# Design review: a helical minibinder against ribosomal protein uS17

The starting design was a 94-residue helical minibinder set against the strands and N-terminal loop of uS17, a protein of the small ribosomal subunit in bacteria.

Target sequence: MAEPNPPHSQIPPPVPAAYTRGSRKTRTGEVISSSMNKTIVVRTVTRVPHPKFGKIVSQMKKFYVHDEANKAKTGDTVRIMETRPLSKLKRWRLVEIIQK

Starting design: SDEERIEYYKREVERLYRLLEGYDLKDLLRNLEDVIADLDFYIWKIEKMEREGKSREEIERIKRIFAEIFEERFKRLMAGLEYYQRAYGIKLEQ

All structures and outcomes here were computed, and none rests on a binding measurement.

Binder helix 2 lay across the strands. Its Phe41 rested on target Thr28, Gly29, Glu30, Val45 and Thr77, and its Trp44 on target Arg43, Val45 and Met60, with salt bridges on either side. Helix 3 ran from the target's Ile98 and Gln99 to its proline-rich loop. Each design altered the binder and was compared with the incumbent, the best design so far.

## The N-terminal loop and helix 3

The first design changed aspartate 27 to lysine and tyrosine 83 to phenylalanine. Asp27 had grazed target Tyr19 and Arg21, while Tyr83 lay against target Pro13 and Val15. The result was expected to be a weaker binder. Lys27 only brushed target Thr20, and Phe83 shifted onto target Val15, Pro16 and Tyr19. Added positive charge may have suited this basic loop poorly.

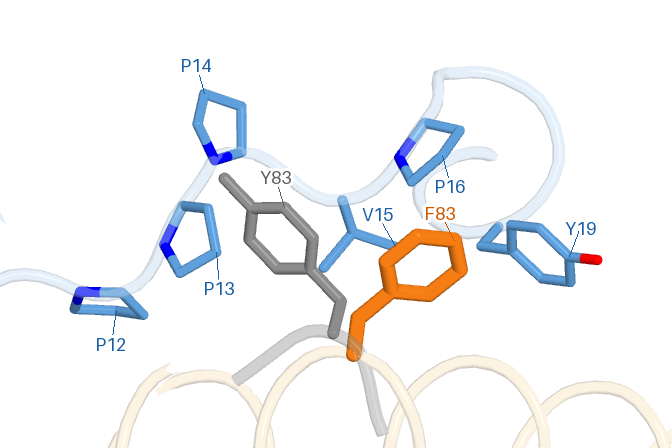
Tyrosine 83 to phenylalanine, with the old side chain gray, the new one orange, and target residues including Pro13, Val15 and Tyr19 blue. Only one of the repeated predictions is pictured each time, with dashes for its possible hydrogen bonds; some don't hold up in repeat predictions, and the text doesn't count them.

Next came arginine 30 to aspartate and asparagine 31 to aspartate. Arg30 had leaned on the like-charged target Arg21, and Asn31 on target Tyr19. Predicted binding was essentially unchanged. Asp30 found no steady partner, Asp31 stayed on the tyrosine, and binder Arg76 gained a hydrogen bond to the target's Ala18 backbone. Lost packing perhaps offset the relief from repulsion, and neither substitution was kept.

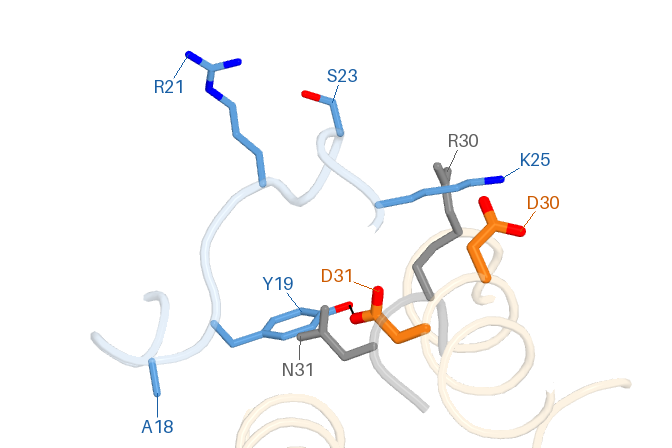
Arginine 30 and asparagine 31 to aspartate, near target Ala18, Tyr19 and Arg21.

Arginine 73 to leucine was paired with tyrosine 88 to histidine. Arg73 had sat near target Arg79, while Tyr88 had no lasting contact. The pair was predicted to destabilize the complex. Neither new residue engaged the target, and the contacts did not explain the loss.

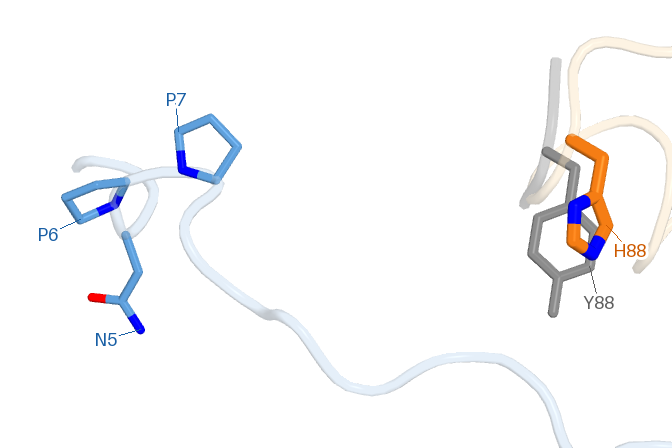
Tyrosine 88 to histidine, with target Asn5, Pro6 and Pro7.

Arginine 76 to isoleucine and glycine 80 to isoleucine altered two neighbors of target Tyr19, which Arg76 had pressed against and Gly80 had just reached. A far weaker binder was expected. It could not be placed reliably on the target, possibly because two branched side chains crowded the tyrosine.

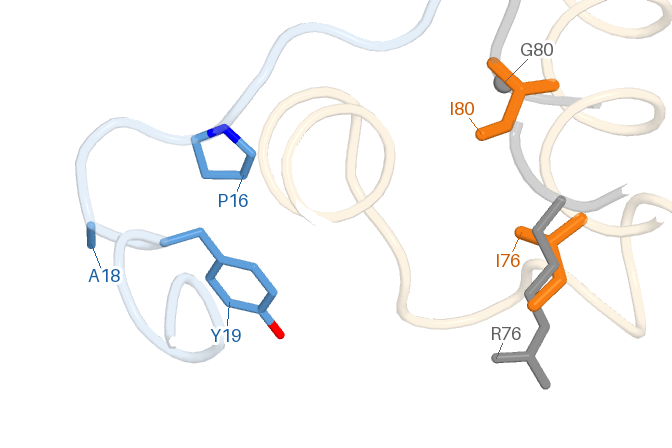
Arginine 76 and glycine 80 to isoleucine, beside target Pro16, Ala18 and Tyr19.

## The strand face and its borders

Another design combined phenylalanine 41 to tyrosine with arginine 76 to alanine. Phe41 had covered the target patch around Gly29 and Val45, and Arg76 had touched target Tyr19. These substitutions were predicted to destabilize the complex severely. No dependable binding geometry emerged, and either a buried hydroxyl or lost loop packing could have been responsible.

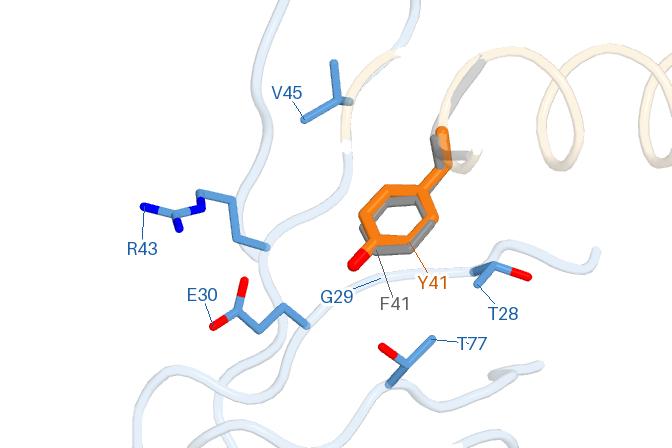
Phenylalanine 41 to tyrosine, among target Thr28, Gly29, Glu30, Val45 and Thr77.

Phenylalanine 41 to methionine and phenylalanine 66 to serine replaced two rings that had both rested on target Thr28. This design was expected to be a much weaker binder. Its position on the target was uncertain; a flexible chain and a small polar group probably could not reproduce the broad aromatic packing.

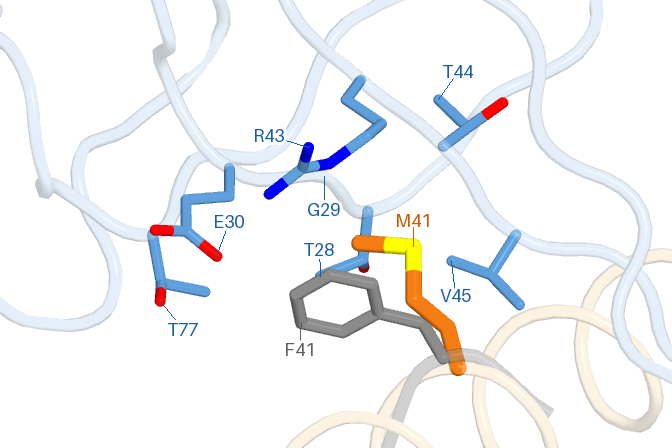
Phenylalanine 41 to methionine, laid onto the incumbent's pose near target Thr28, Gly29 and Val45.

Isoleucine 43 to methionine accompanied tyrosine 83 to phenylalanine. Ile43 had contacted target Arg47, and Tyr83 target Pro13 and Val15. The predicted stability of the complex hardly moved, so the incumbent stayed. Met43 skimmed the arginine and Phe83 settled on target Pro16, while binder Asn31 reached target Thr20 and binder Asp34 bonded to the target's Thr26 backbone. That Phe83 was tolerated here hinted that Lys27 had been the first design's liability.

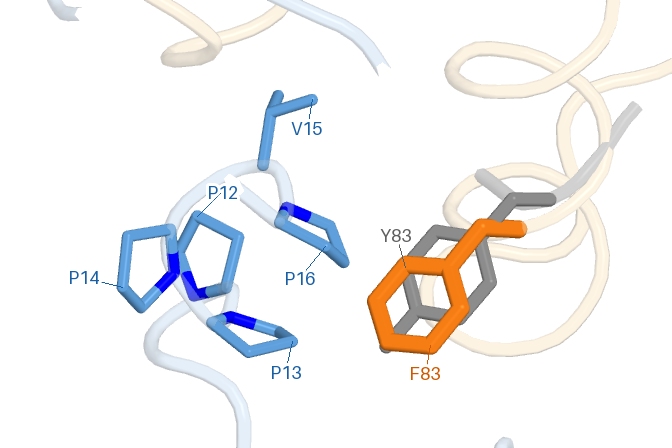
Tyrosine 83 to phenylalanine, along target Pro12 through Pro16.

Aspartate 38 to glutamine came with phenylalanine 41 to arginine. Asp38 had hydrogen-bonded to target Thr28, part of the patch under the binder's Phe41. A large destabilization was predicted, and the binder had no trustworthy placement. Removing an acid and putting a positive charge on a packing site likely suited this basic target badly.

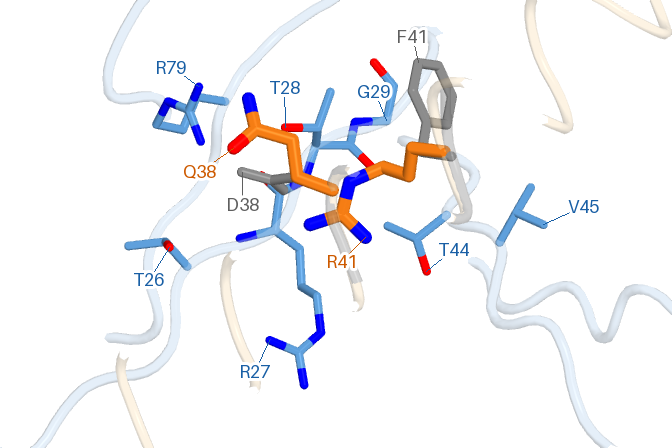
Aspartate 38 to glutamine and phenylalanine 41 to arginine, laid onto the incumbent's pose near target Arg27, Thr28, Val45 and Arg79.

The following design changed phenylalanine 66 to tyrosine and alanine 87 to valine. Phe66 had lain on target Thr28, whereas Ala87 had no regular partner. It was expected to bind more weakly. Tyr66 made only glancing contact with target Thr28, Thr77 and Ile98, as did Val87 with target Pro7. The hydroxyl may have unseated the ring.

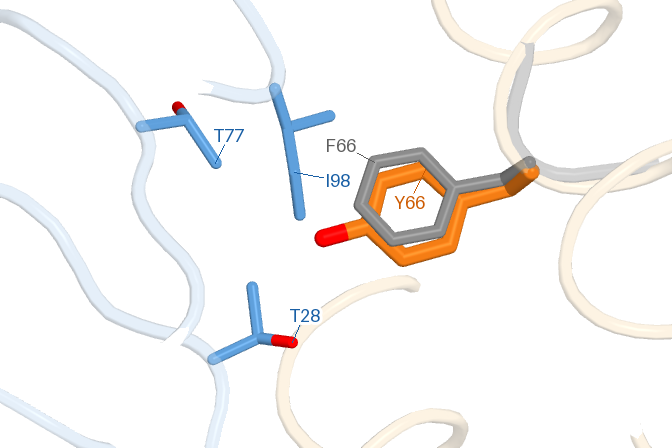
Phenylalanine 66 to tyrosine, beside target Thr28, Thr77 and Ile98.

Lysine 45 to tyrosine was tried with tyrosine 88 to phenylalanine. Lys45 had formed a salt bridge with target Glu30, and Tyr88 had no steady contact. The prediction was a less stable complex. Tyr45 hydrogen-bonded to target Thr77, plausibly a poor exchange for the charge pair, and Phe88 remained unengaged.

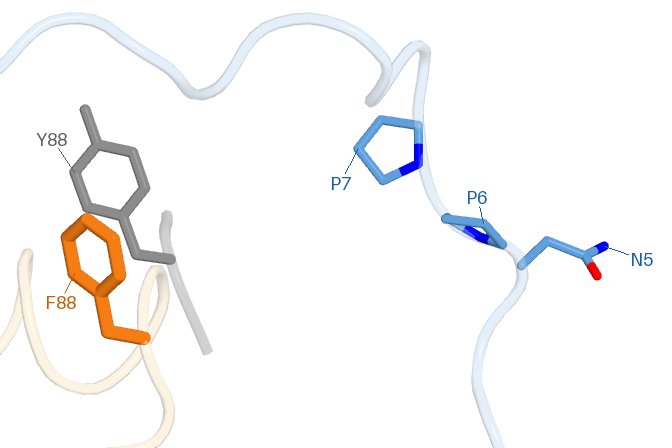
Tyrosine 88 to phenylalanine, with target Asn5, Pro6 and Pro7.

## The periphery and the Glu30 edge of the target

Serine 1 to aspartate and leucine 39 to tyrosine involved two residues with no consistent target contact. This design was expected to be a stronger binder and became the incumbent. Neither new side chain joined the interface. Elsewhere, binder Arg30 met target Lys25 and binder Asp34 bonded to the target's Thr26 backbone, while binder Ile43 and Tyr83 lost their packing against target Arg47 and Pro13, respectively. The contacts offered no direct explanation.

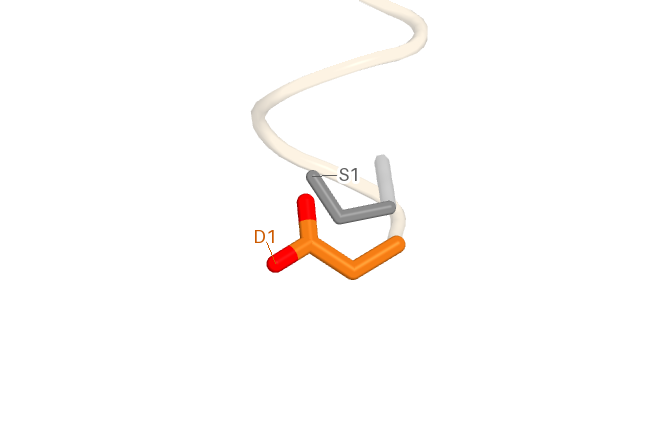
Serine 1 to aspartate, with no target residue close enough to be drawn.

On that background came lysine 48 to arginine and alanine 79 to valine. Lys48 had paired with target Glu30, and Ala79 had lacked a stable contact. Together they were predicted to stabilize the complex, and both were carried forward. Arg48 kept the salt bridge despite lying near target Arg43, and Val79 lightly touched target Tyr19. Binder Tyr83 gained packing against target Pro13 and Pro14 and a hydrogen bond to the former's backbone. A better-seated loop may have contributed, although neither substitution was tested alone.

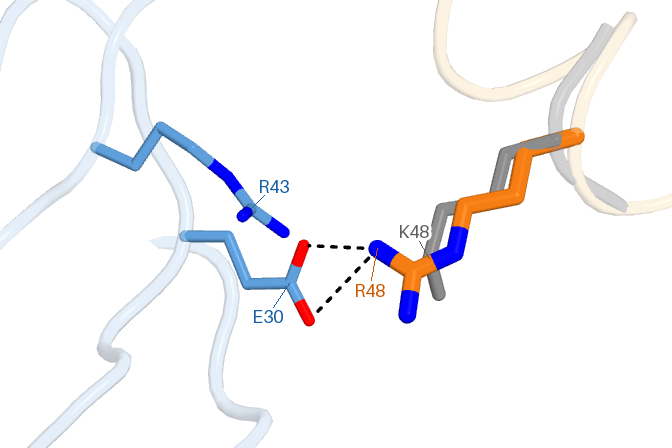
Lysine 48 to arginine, with target Glu30 and Arg43.

## Helix 2, from the loop to the strands

Asparagine 31 to leucine was combined with tyrosine 88 to phenylalanine. In this incumbent, Asn31 hydrogen-bonded to target Tyr19 and Tyr88 rested on target Pro12. A weaker binder was expected. Leu31 packed against the tyrosine without the bond, Phe88 left the proline, and binder Tyr83 lost its bond to the target's Pro13 backbone. Polar groups therefore seemed to help position the loop.

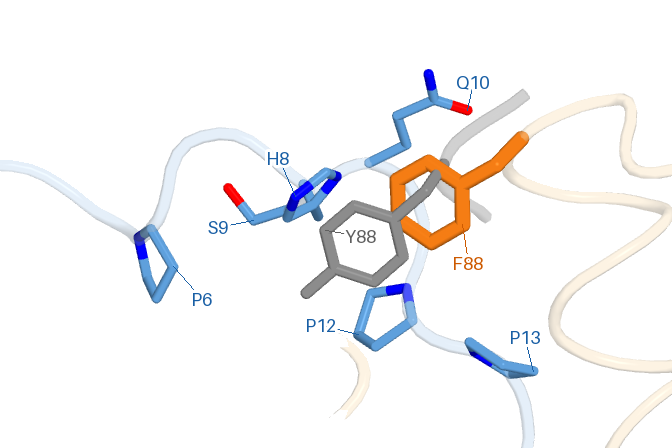
Tyrosine 88 to phenylalanine, near target His8, Gln10, Pro12 and Pro13.

Tyrosine 23 to arginine came with aspartate 34 to asparagine. Tyr23 had no steady partner, while Asp34 had hydrogen-bonded to target Thr26 and formed a salt bridge with target Arg27. The substitutions were predicted to stabilize the complex, giving a new incumbent. Arg23 stayed off the interface. Asn34 gave up the salt bridge but kept the threonine bonds, adding a bond to the target's Arg24 backbone and packing against its Lys25. Binder Asp27 bonded to the target's Gly22 backbone and binder Asn31 to target Ser23, though binder Arg30 neared the charge of target Lys25. An amide both donates and accepts hydrogen bonds, which may have suited this exposed backbone.

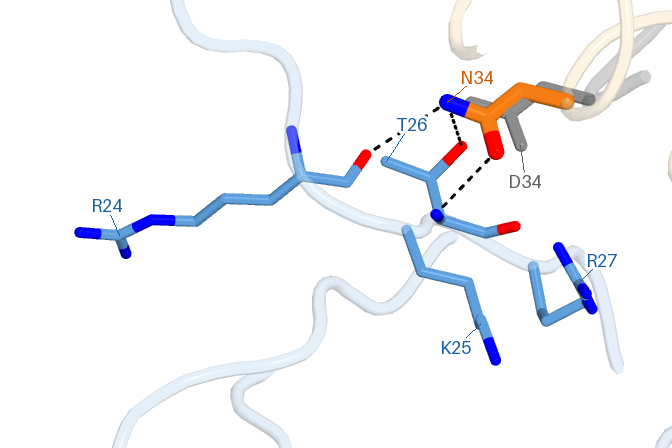
Aspartate 34 to asparagine, against target Arg24, Lys25, Thr26 and Arg27.

Phenylalanine 41 to tyrosine was then paired with valine 79 to asparagine. Phe41 still occupied its strand patch, and Val79 now lay on target Pro16. The design was expected to be a far weaker binder. Tyr41 retained target Thr28, Gly29 and Thr77 but lost Glu30 and Val45. Asn79 disengaged, binder Asp27 released target Arg21 and Gly22, and binder Asn34 lost a bond to target Thr26. Poorer ring fit and a loosened loop may both have mattered.

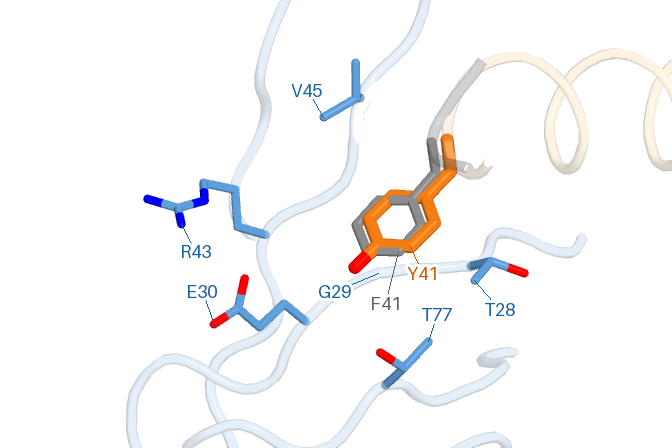
Phenylalanine 41 to tyrosine, with target Thr28, Gly29, Glu30, Val45 and Thr77.

Aspartate 40 to asparagine was joined by glycine 80 to tryptophan. Asp40 had packed against target Thr46 and Arg47 and bonded to the latter's backbone, while Gly80 had grazed target Tyr19. This pair was predicted to destabilize the complex. Asn40 held the arginine but lost the threonine. Trp80 covered target Val15 and Tyr19, and binder Arg30, Val79 and Tyr84 gained loop contacts, but binder Asp27 and Asn31 lost theirs with target Arg21 through Ser23. The bulky ring may have rearranged the loop at the expense of those interactions.

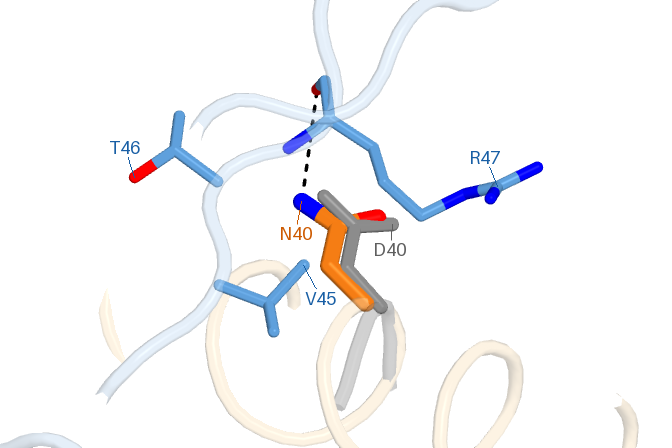
Aspartate 40 to asparagine, beside target Val45, Thr46 and Arg47.

## The whole interface

The best design carried serine 1 to aspartate, tyrosine 23 to arginine, aspartate 34 to asparagine, leucine 39 to tyrosine, lysine 48 to arginine and alanine 79 to valine. It was expected to be a far stronger binder than the start, and its interface was modelled with confidence.

Final design: DDEERIEYYKREVERLYRLLEGRDLKDLLRNLENVIADYDFYIWKIERMEREGKSREEIERIKRIFAEIFEERFKRLMVGLEYYQRAYGIKLEQ

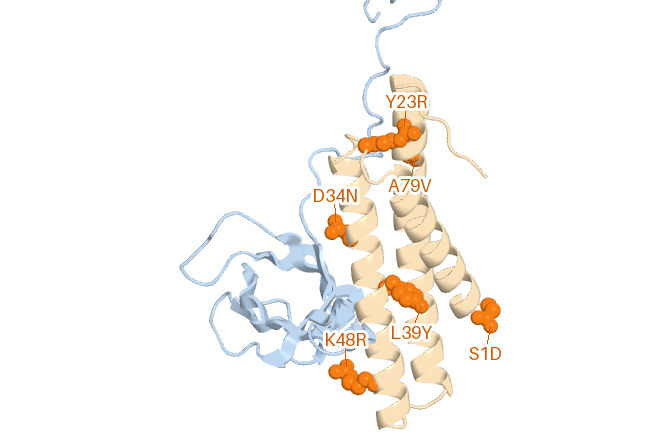
The final complex, with the target pale blue, the binder pale orange, and side chains that differ from the start as orange spheres.

On the strands, the predictions favored phenylalanine at binder position 41, flanked by the binder's Phe66 and its Trp44, which was never varied. Every design replacing Phe41 fared far worse, although each carried a second substitution. The favored designs also kept acids at binder positions 38 and 40 and basic side chains at 45 and 48, with position 48 paired to target Glu30.

Along the loop, the predictions favored hydrogen-bonding side chains, namely binder Asp27, Asn31 and Asn34 facing target Gly22 through Thr26. Binder Arg76, Val79 and Tyr83 lined the stretch from target Pro13 to Ala18. With the caution that substitutions always came in pairs, the predictions argued against lysine at binder position 27, leucine at 31, tyrosine at 45 or 66, bulk at 80, and replacing the binder's Arg76 or Tyr88.